Designing a minibinder for the nucleoid-associated protein CMJ40_04530

The target, CMJ40_04530 from a Phycisphaerae bacterium: MMFDGLKNMAGMASMMKDLPKMQARLEQMKQELSSIRVEAETGGGAVRVIATGDMNVESVKIDPAMMASLVNADSPDDHRMAEELVAGAVRAAMERAREAAKTHLSNAASEMGLPIPPGGLLGP

The starting binder: MSEFFEEAERAFREFLRENGFDDEEFDDFLKRSGVEFSDEADSEELQNLLVLLIVQFELARSR

Here is the predicted structure of the unmutated complex.
Amino acid sequence: MMFDGLKNMAGMASMMKDLPKMQARLEQMKQELSSIRVEAETGGGAVRVIATGDMNVESVKIDPAMMASLVNADSPDDHRMAEELVAGAVRAAMERAREAAKTHLSNAASEMGLPIPPGGLLGP
Amino acid sequence: MSEFFEEAERAFREFLRENGFDDEEFDDFLKRSGVEFSDEADSEELQNLLVLLIVQFELARSR
């Protein structure tokens, strides 16, 4: 059973009667994560990505002049550099978003007095 | 364990599915986390812990 070892019938019963409250708390936490913003850049700023703590990309901004200085305008095959810079910025932004979300959840758990396992609440 | 606890677990599994989570995957995540539920936890403490665990599960599977 998912709740093996739990013998508190009153707590379980009350939890089941108040699922709408649990739903609201879940939505509130998701909203808090969606408000966290992080940024990463590649190409010295040619590509800038903003991501949110709920693991979404909010924006990708490309500086046309900086990008043009990094790619060969006369070769259609040179767009690979631009694609690599975008992918790199996205990966870095998502990693930063994940770390920011982990910090937020750890802080929330601490403020609620909840125990945190030795490996943290999120795995590797 | 009583029929009551089985009904409570079934309702929670339905809650997870209604919110787009696979209940069996969440169960596996919970076992890997090593979290144990206190017999002394009241309903608010249990809900807070479960909400945090669900959000953590969602972040982990988005990877």
């Amino acid at each position: 059973m998912m709740f093996d070892g739990l013998k508190n019938m009153a707590g379980m019963a009350s939890m089941m009667k108040d699922l709408p409250k649990m739903q609201a708390r879940l939505e509130q936490m998701k909203q808090e994560l969606s408000s966290i913003r992080v940024e990463a850049e590649t190409g010295g700023g040619a590509v800038r990505v903003i991501a949110t703590g709920d693991m979404n990309v909010e924006s990708v901004k490309i500086d046309p002049a900086m990008m043009a200085s990094l790619v060969n305008a006369d070769s259609p095959d040179d767009h690979r550099m631009a694609e690599e810079l975008v992918a790199g910025a996205v990966r870095a932004a998502m990693e930063r978003a994940r770390e920011a979300a982990k910090t937020h959840l750890s802080n929330a758990a601490s403020e609620m007095g909840l125990p945190i396992p030795p490996g943290g609440l999120l795995g590797p | 364990m009583s029929e009551f606890f089985e009904e409570a677990e079934r309702a929670f599994r339905e809650f997870l599915r209604e919110n787009g989570f696979d209940d069996e995957e969440f169960d596996d995540f919970l076992k890997r986390s090593g979290v144990e539920f206190s017999d002394e936890a009241d309903s608010e403490e249990l809900q807070n812990l479960l909400v945090l665990l669900i959000v953590q599960f969602e972040l982990a599977r988005s990877r």

The site is largely hydrophobic. The binder's first helix meets the target's methionine-rich N-terminal region, while its third runs past target Arg25, Leu26 and Lys30 toward Leu105, Met112 and Leu121. Every structure and outcome here is a computational prediction, and nothing has been measured in an assay. Each mutant carries swaps in the binder and is compared with the parent sequence, the best design so far.

Problem: What happens on changing phenylalanine 12 to leucine, aspartate 23 to proline, aspartate 27 to alanine and serine 43 to glycine?

Solution: The mutant scores above the start and becomes the parent sequence. Leu12 keeps target Phe3 and trades Met2 and Met22 for Met16, while Gly43 loosens against target Gly11 and Ser14. Pro23 packs against target Met2, and Ala27 against both Met2 and Phe3. Removing two charges beside this greasy patch may help, though no swap is isolated.

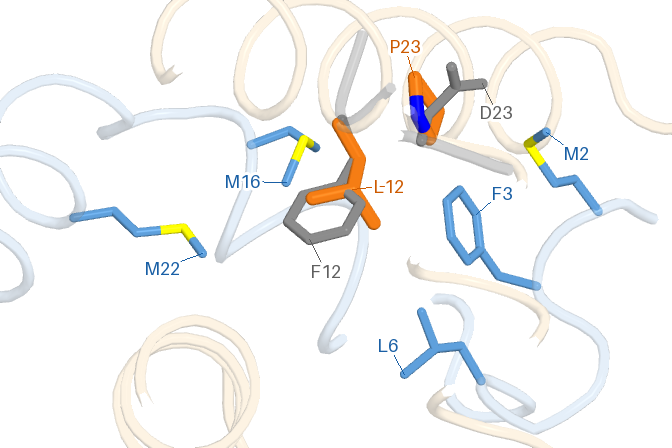
Phenylalanine 12 to leucine and aspartate 23 to proline near target Met2, Phe3 and Met16, with old side chains gray, new ones orange and target residues blue. Here and below, any dashes link polar atoms that lie close in one sampled model; the text follows the consensus of the predictions, so the two can differ.

Problem: How does the binder fare with glutamate 9 to methionine, phenylalanine 15 to methionine, proline 23 to aspartate and alanine 41 to leucine?

Solution: It scores far below the parent sequence. In the parent, Glu9 hydrogen-bonds to the backbone of target Met2, and Phe15 lies against target Met22, Gln23 and Leu26. Methionine replaces neither a carboxylate nor a ring faithfully, but the mutant cannot be placed reliably, so the cause stays open.

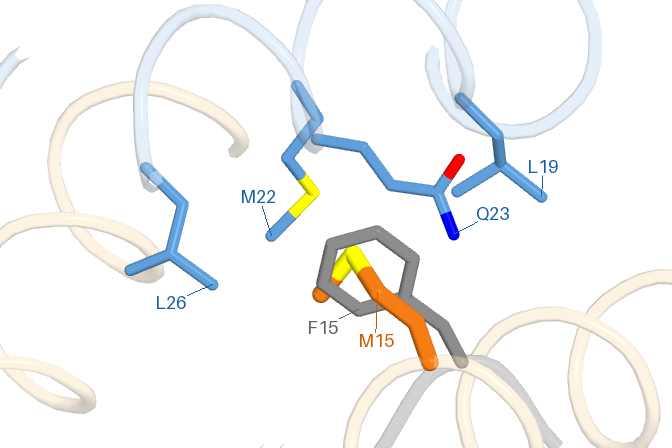
Phenylalanine 15 to methionine, with target Leu19, Met22, Gln23 and Leu26.

Problem: What comes of phenylalanine 4 to tyrosine, phenylalanine 15 to leucine, lysine 31 to arginine and arginine 63 to glutamine?

Solution: These swaps are predicted to diminish binding. Leu15 keeps target Met22 but loses Gln23 and Leu26. The other positions had little or no contact before, and Gln63 even gains target Arg98, so the missing ring is a plausible cause.

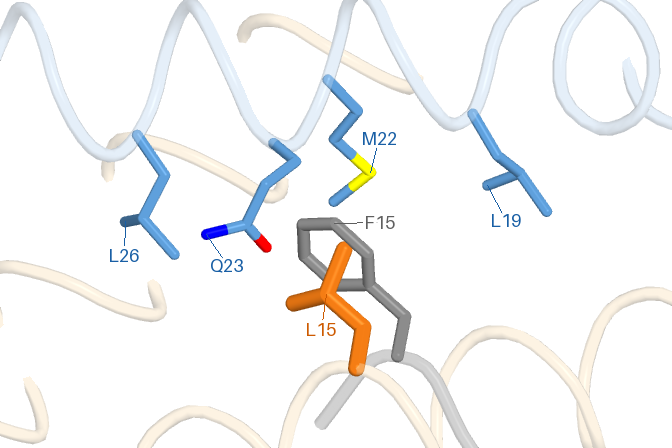
Phenylalanine 15 to leucine, with target Met22, Gln23 and Leu26.

Problem: What does glutamine 56 to alanine do alone?

Solution: The mutant scores about level with the parent sequence, which stays. Ala56, in the third helix, gives up packing and a hydrogen bond with target Leu121 but still meets Leu122. That bond appears dispensable.

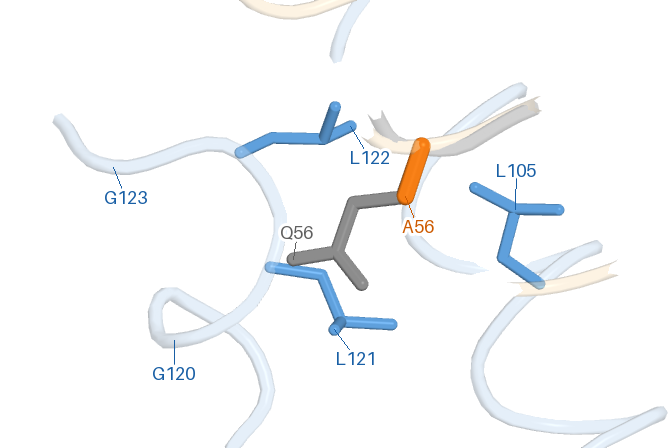
Glutamine 56 to alanine, with target Leu121 and Leu122.

Problem: What if glutamine 56 to alanine joins leucine 49 to glutamine and leucine 59 to valine?

Solution: The trio is predicted to boost binding, and all three swaps carry forward. Gln49 adds target Met112 to its contact with Leu114. Val59 trades target Met55 for Ala101, keeping Leu122 and a hydrogen bond from its own backbone to Arg98. Since Ala56 alone is neutral, the gain probably needs at least one of its companions.

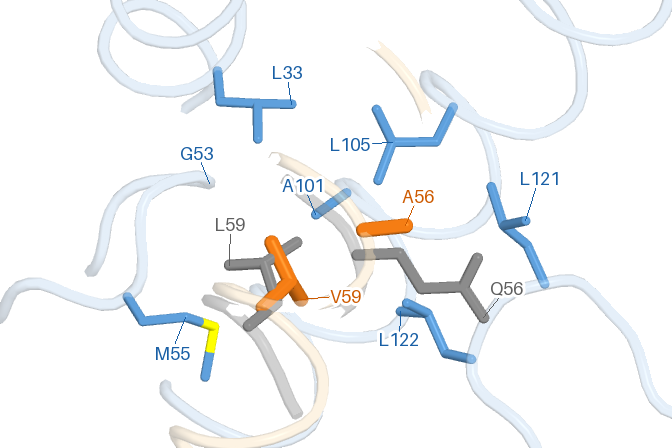
Leucine 59 to valine and glutamine 56 to alanine, with target Met55, Ala101, Leu121 and Leu122.

Problem: What is the effect of phenylalanine 37 to glycine, in the loop before the third helix?

Solution: This mutant scores below the parent sequence. The ring rested on target Gly5 and Leu6, whereas glycine offers only a backbone hydrogen bond to Gly5. Binder Phe5 also loses target Leu6. The new bond apparently cannot repay the lost hydrophobic cover, and glycine may loosen the loop.

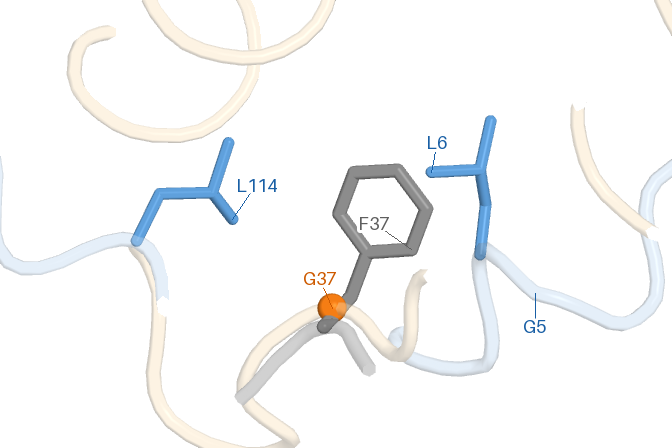
Phenylalanine 37 to glycine, with target Gly5 and Leu6.

Problem: What follows from phenylalanine 5 to alanine, phenylalanine 15 to isoleucine, isoleucine 54 to threonine and glutamate 58 to threonine?

Solution: Predicted binding is greatly diminished. Phe5 spanned target Met1, Leu6, Lys7, Met9 and Met12, but alanine reaches only Met9. Ile15 meets target Leu19 instead of Met22, Gln23 and Leu26. Thr54 keeps target Leu26, while Thr58 loses the salt bridge to Lys30. Any of these losses could contribute.

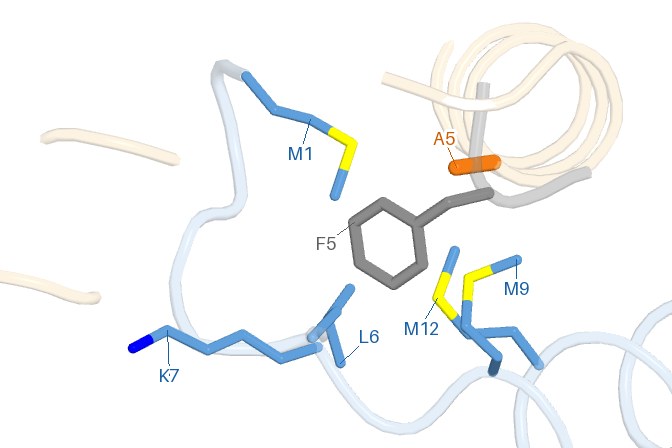
Phenylalanine 5 to alanine, with target Met1, Leu6, Lys7, Met9 and Met12.

Problem: How does leucine 52 to histidine, midway along the third helix, compare?

Solution: It scores below the parent sequence. Histidine keeps leucine's contacts with target Met29, Leu105, Ala108, Ala109 and Met112, exchanges Leu121 for Leu114, and hydrogen-bonds to the Leu105 backbone. Burying a polar ring among such nonpolar neighbours probably costs more than the bond returns.

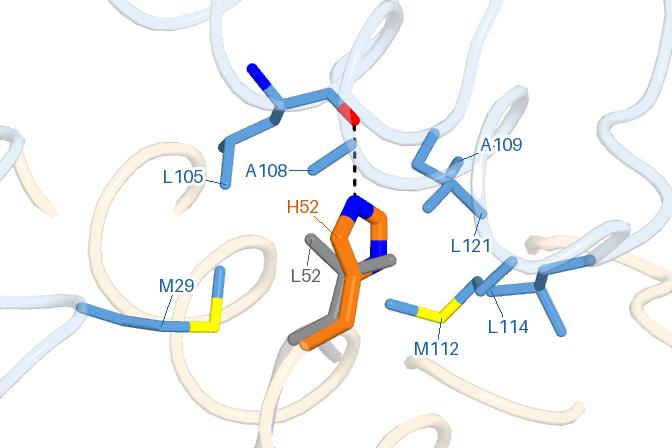
Leucine 52 to histidine, with target Met29, Leu105, Ala109 and Met112.

Problem: What does phenylalanine 29 to tyrosine do in the second helix?

Solution: The swap is predicted to boost binding and joins the parent sequence. Phenylalanine only grazed target Leu121, but tyrosine packs against it and hydrogen-bonds to its backbone. Binder Ser33 and Ala60 also gain target Gly120 and Leu122. The hydroxyl seems to secure this loop without sacrificing the ring.

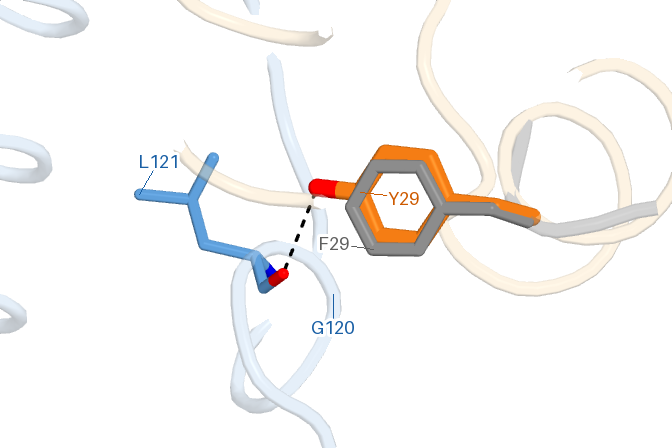
Phenylalanine 29 to tyrosine, with target Gly120 and Leu121.

Problem: What results from alanine 8 to phenylalanine, arginine 13 to leucine, glutamate 44 to aspartate and alanine 56 to isoleucine?

Solution: The mutant scores far below the parent sequence. Phe8 extends from target Met12 to Leu6, Met15 and Met16, and Leu13 keeps Met2 and Phe3. Asp44 adds a salt bridge with target Lys21 to that with Arg25, and Ile56 presses closer to Leu105, Leu121 and Leu122. Some contacts vanish elsewhere, but the pattern does not explain so large a drop.

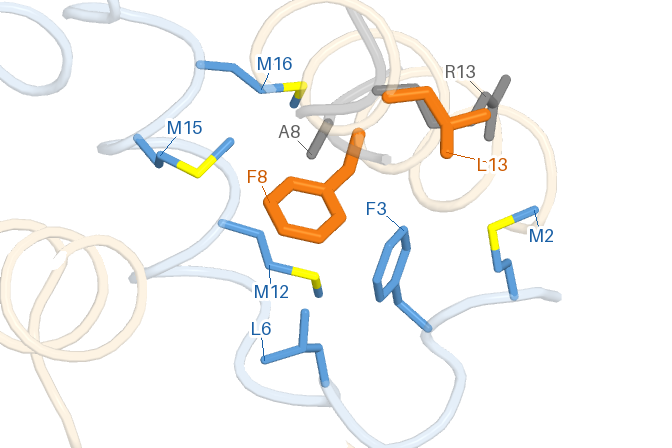
Alanine 8 to phenylalanine and arginine 13 to leucine, with target Met2, Phe3, Met12 and Met16.

Problem: Where does serine 33 to asparagine leave the design?

Solution: It scores below the parent sequence. Serine sits against target Gly120, whereas asparagine only brushes Pro117, Gly120 and Leu121. Nearby binder Val35 loses target Leu114 and Ile116, suggesting that the larger side chain displaces the target's loop.

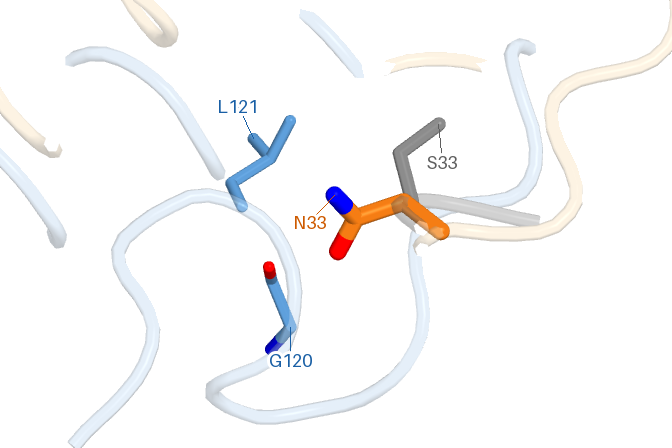
Serine 33 to asparagine, with target Gly120 and Leu121.

Problem: What about glutamate 40 to threonine, serine 62 to lysine and arginine 63 to methionine?

Solution: Predicted binding is essentially unchanged, and the parent sequence stays. Position 40 still just skims target Asn8. Lys62 adds a hydrogen bond to the backbone of target Asp54, and Met63 packs against Arg98 and Leu122. Contacts at a chain end, which is often mobile, may be worth little.

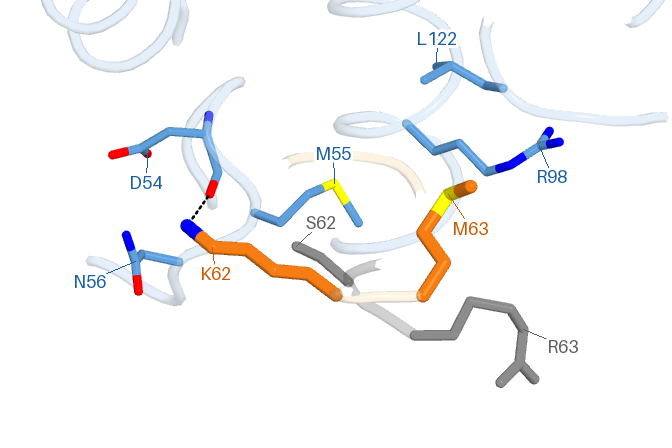
Arginine 63 to methionine and serine 62 to lysine, with target Asp54, Met55, Arg98 and Leu122.

Problem: How does arginine 63 to methionine fare alone?

Solution: It scores about the same and is not kept. Methionine removes a positive charge near target Arg98 and packs against Arg98 and Met55. Arginine was only in glancing contact, so there was probably little repulsion to relieve.

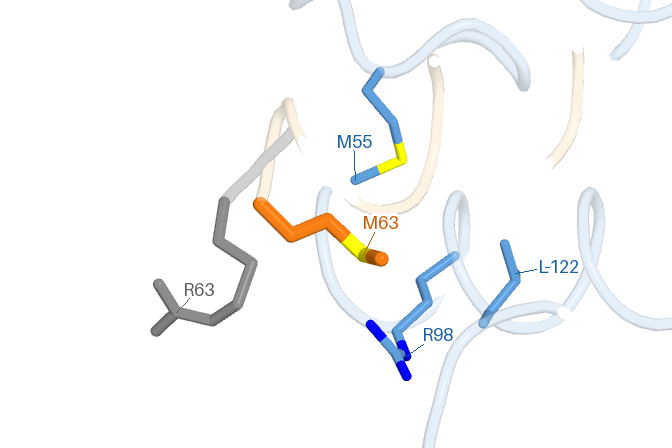
Arginine 63 to methionine, with target Met55 and Arg98.

Problem: What if serine 33 to asparagine accompanies alanine 41 to isoleucine and arginine 63 to methionine?

Solution: The combination is predicted to diminish binding. Asn33 shifts from target Gly120 to Pro117, and binder Val35 again loses target Leu114 and Ile116. The backbone at position 41 also loses its hydrogen bond to target Asn8. Asn33 could account for the decline, though Ile41 may contribute.

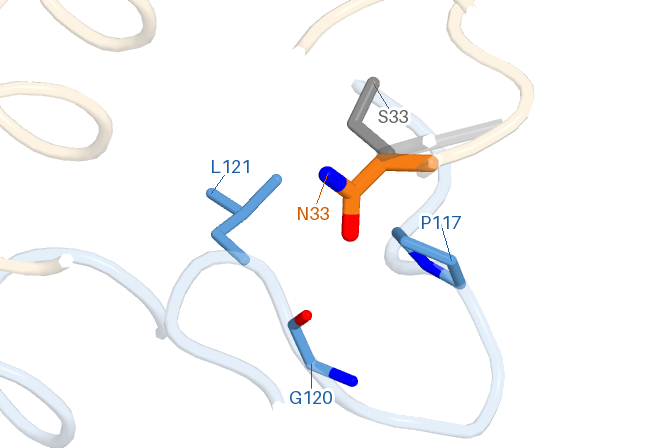
Serine 33 to asparagine, with target Pro117, Gly120 and Leu121.

Problem: And serine 33 to asparagine with aspartate 39 to proline and leucine 52 to valine?

Solution: This mutant scores below the parent sequence. Asn33 and Val35 behave as in the previous mutant, and Pro39 keeps its backbone hydrogen bond to target Asn8. The shorter Val52 holds target Ala108, Ala109 and Met112 but misses Leu105. With Asn33 present, valine's own effect is uncertain.

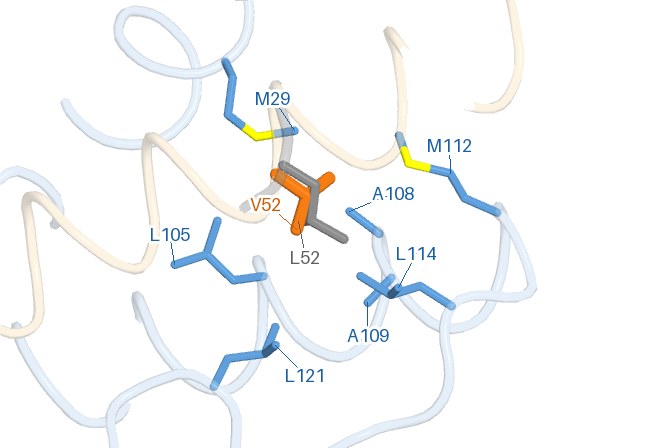
Leucine 52 to valine, with target Leu105, Ala108, Ala109 and Met112.

Problem: What does valine 35 to isoleucine do?

Solution: The mutant scores on a par with the parent sequence, which stays. Both side chains rest on target Leu114 and Ile116, so either branched hydrophobic residue seems adequate in this loop.

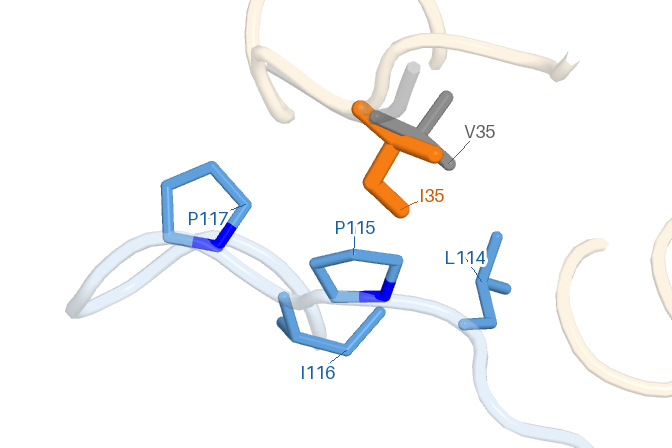
Valine 35 to isoleucine, with target Leu114 and Ile116.

Problem: What happens with aspartate 39 to proline alone?

Solution: Predicted binding hardly moves, and the swap is not kept. This loop position hydrogen-bonds to target Asn8 through its backbone, and proline preserves that bond, so the side chain appears to matter little.

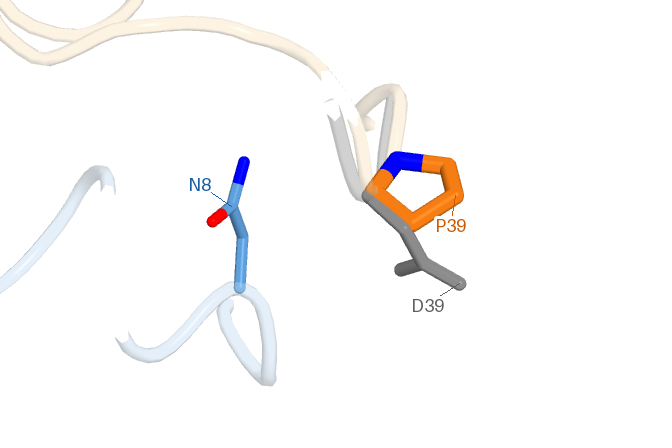
Aspartate 39 to proline, with target Asn8.

Problem: What comes of leucine 16 to methionine, asparagine 48 to valine and arginine 63 to isoleucine?

Solution: The mutant scores far below the parent sequence. Val48 gains target Met112 and Leu114 but cannot make asparagine's hydrogen bond to Arg25. Met16 loses target Phe3, as do binder Arg13 and Phe26, while Ile63 stays peripheral. The lost bond and the uncovered Phe3 are both plausible causes.

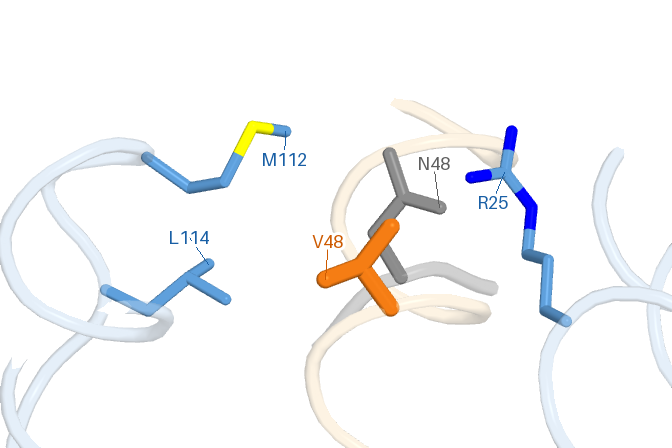
Asparagine 48 to valine, with target Arg25, Met112 and Leu114.

The best design is the mutant that introduced Tyr29. It scores far above the start, with a confidently predicted interface, and also carries Leu12, Pro23, Ala27, Gly43, Gln49, Ala56 and Val59.

Its sequence: MSEFFEEAERALREFLRENGFDPEEFADYLKRSGVEFSDEADGEELQNQLVLLIVAFEVARSR

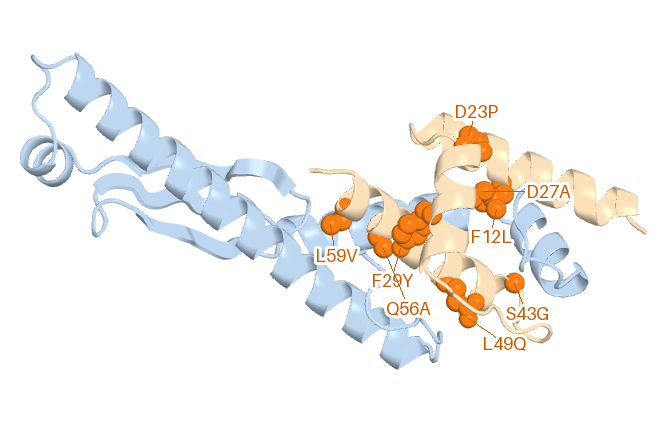
The final complex, with the target pale blue, the binder pale orange and side chains that differ from the start as orange spheres.

What does this target want from a binder? The predictions favor broad hydrophobic cover with well-placed polar groups. Single swaps give the clearest support: binder Tyr29 bonding to the backbone of target Leu121, a small Ser33 beside Gly120, Phe37 over Leu6, and a nonpolar Leu52 against Leu105 and Met112. Valine or isoleucine serves at position 35.

Less directly, combined swaps favor aromatic rings at binder positions 5 and 15, and nonpolar residues at 12, 16 and 27 around target Phe3. They also favor keeping binder Glu9 against the target's N-terminal backbone, Asn48 against Arg25 and Glu58 against Lys30. Binder positions 39 and 63 appear tolerant.

The predictions argue against stripping away the rings, burying histidine at position 52 and placing asparagine at 33. They also warn against judging a mutant by added contacts alone, since a design can touch more of this target and still score lower.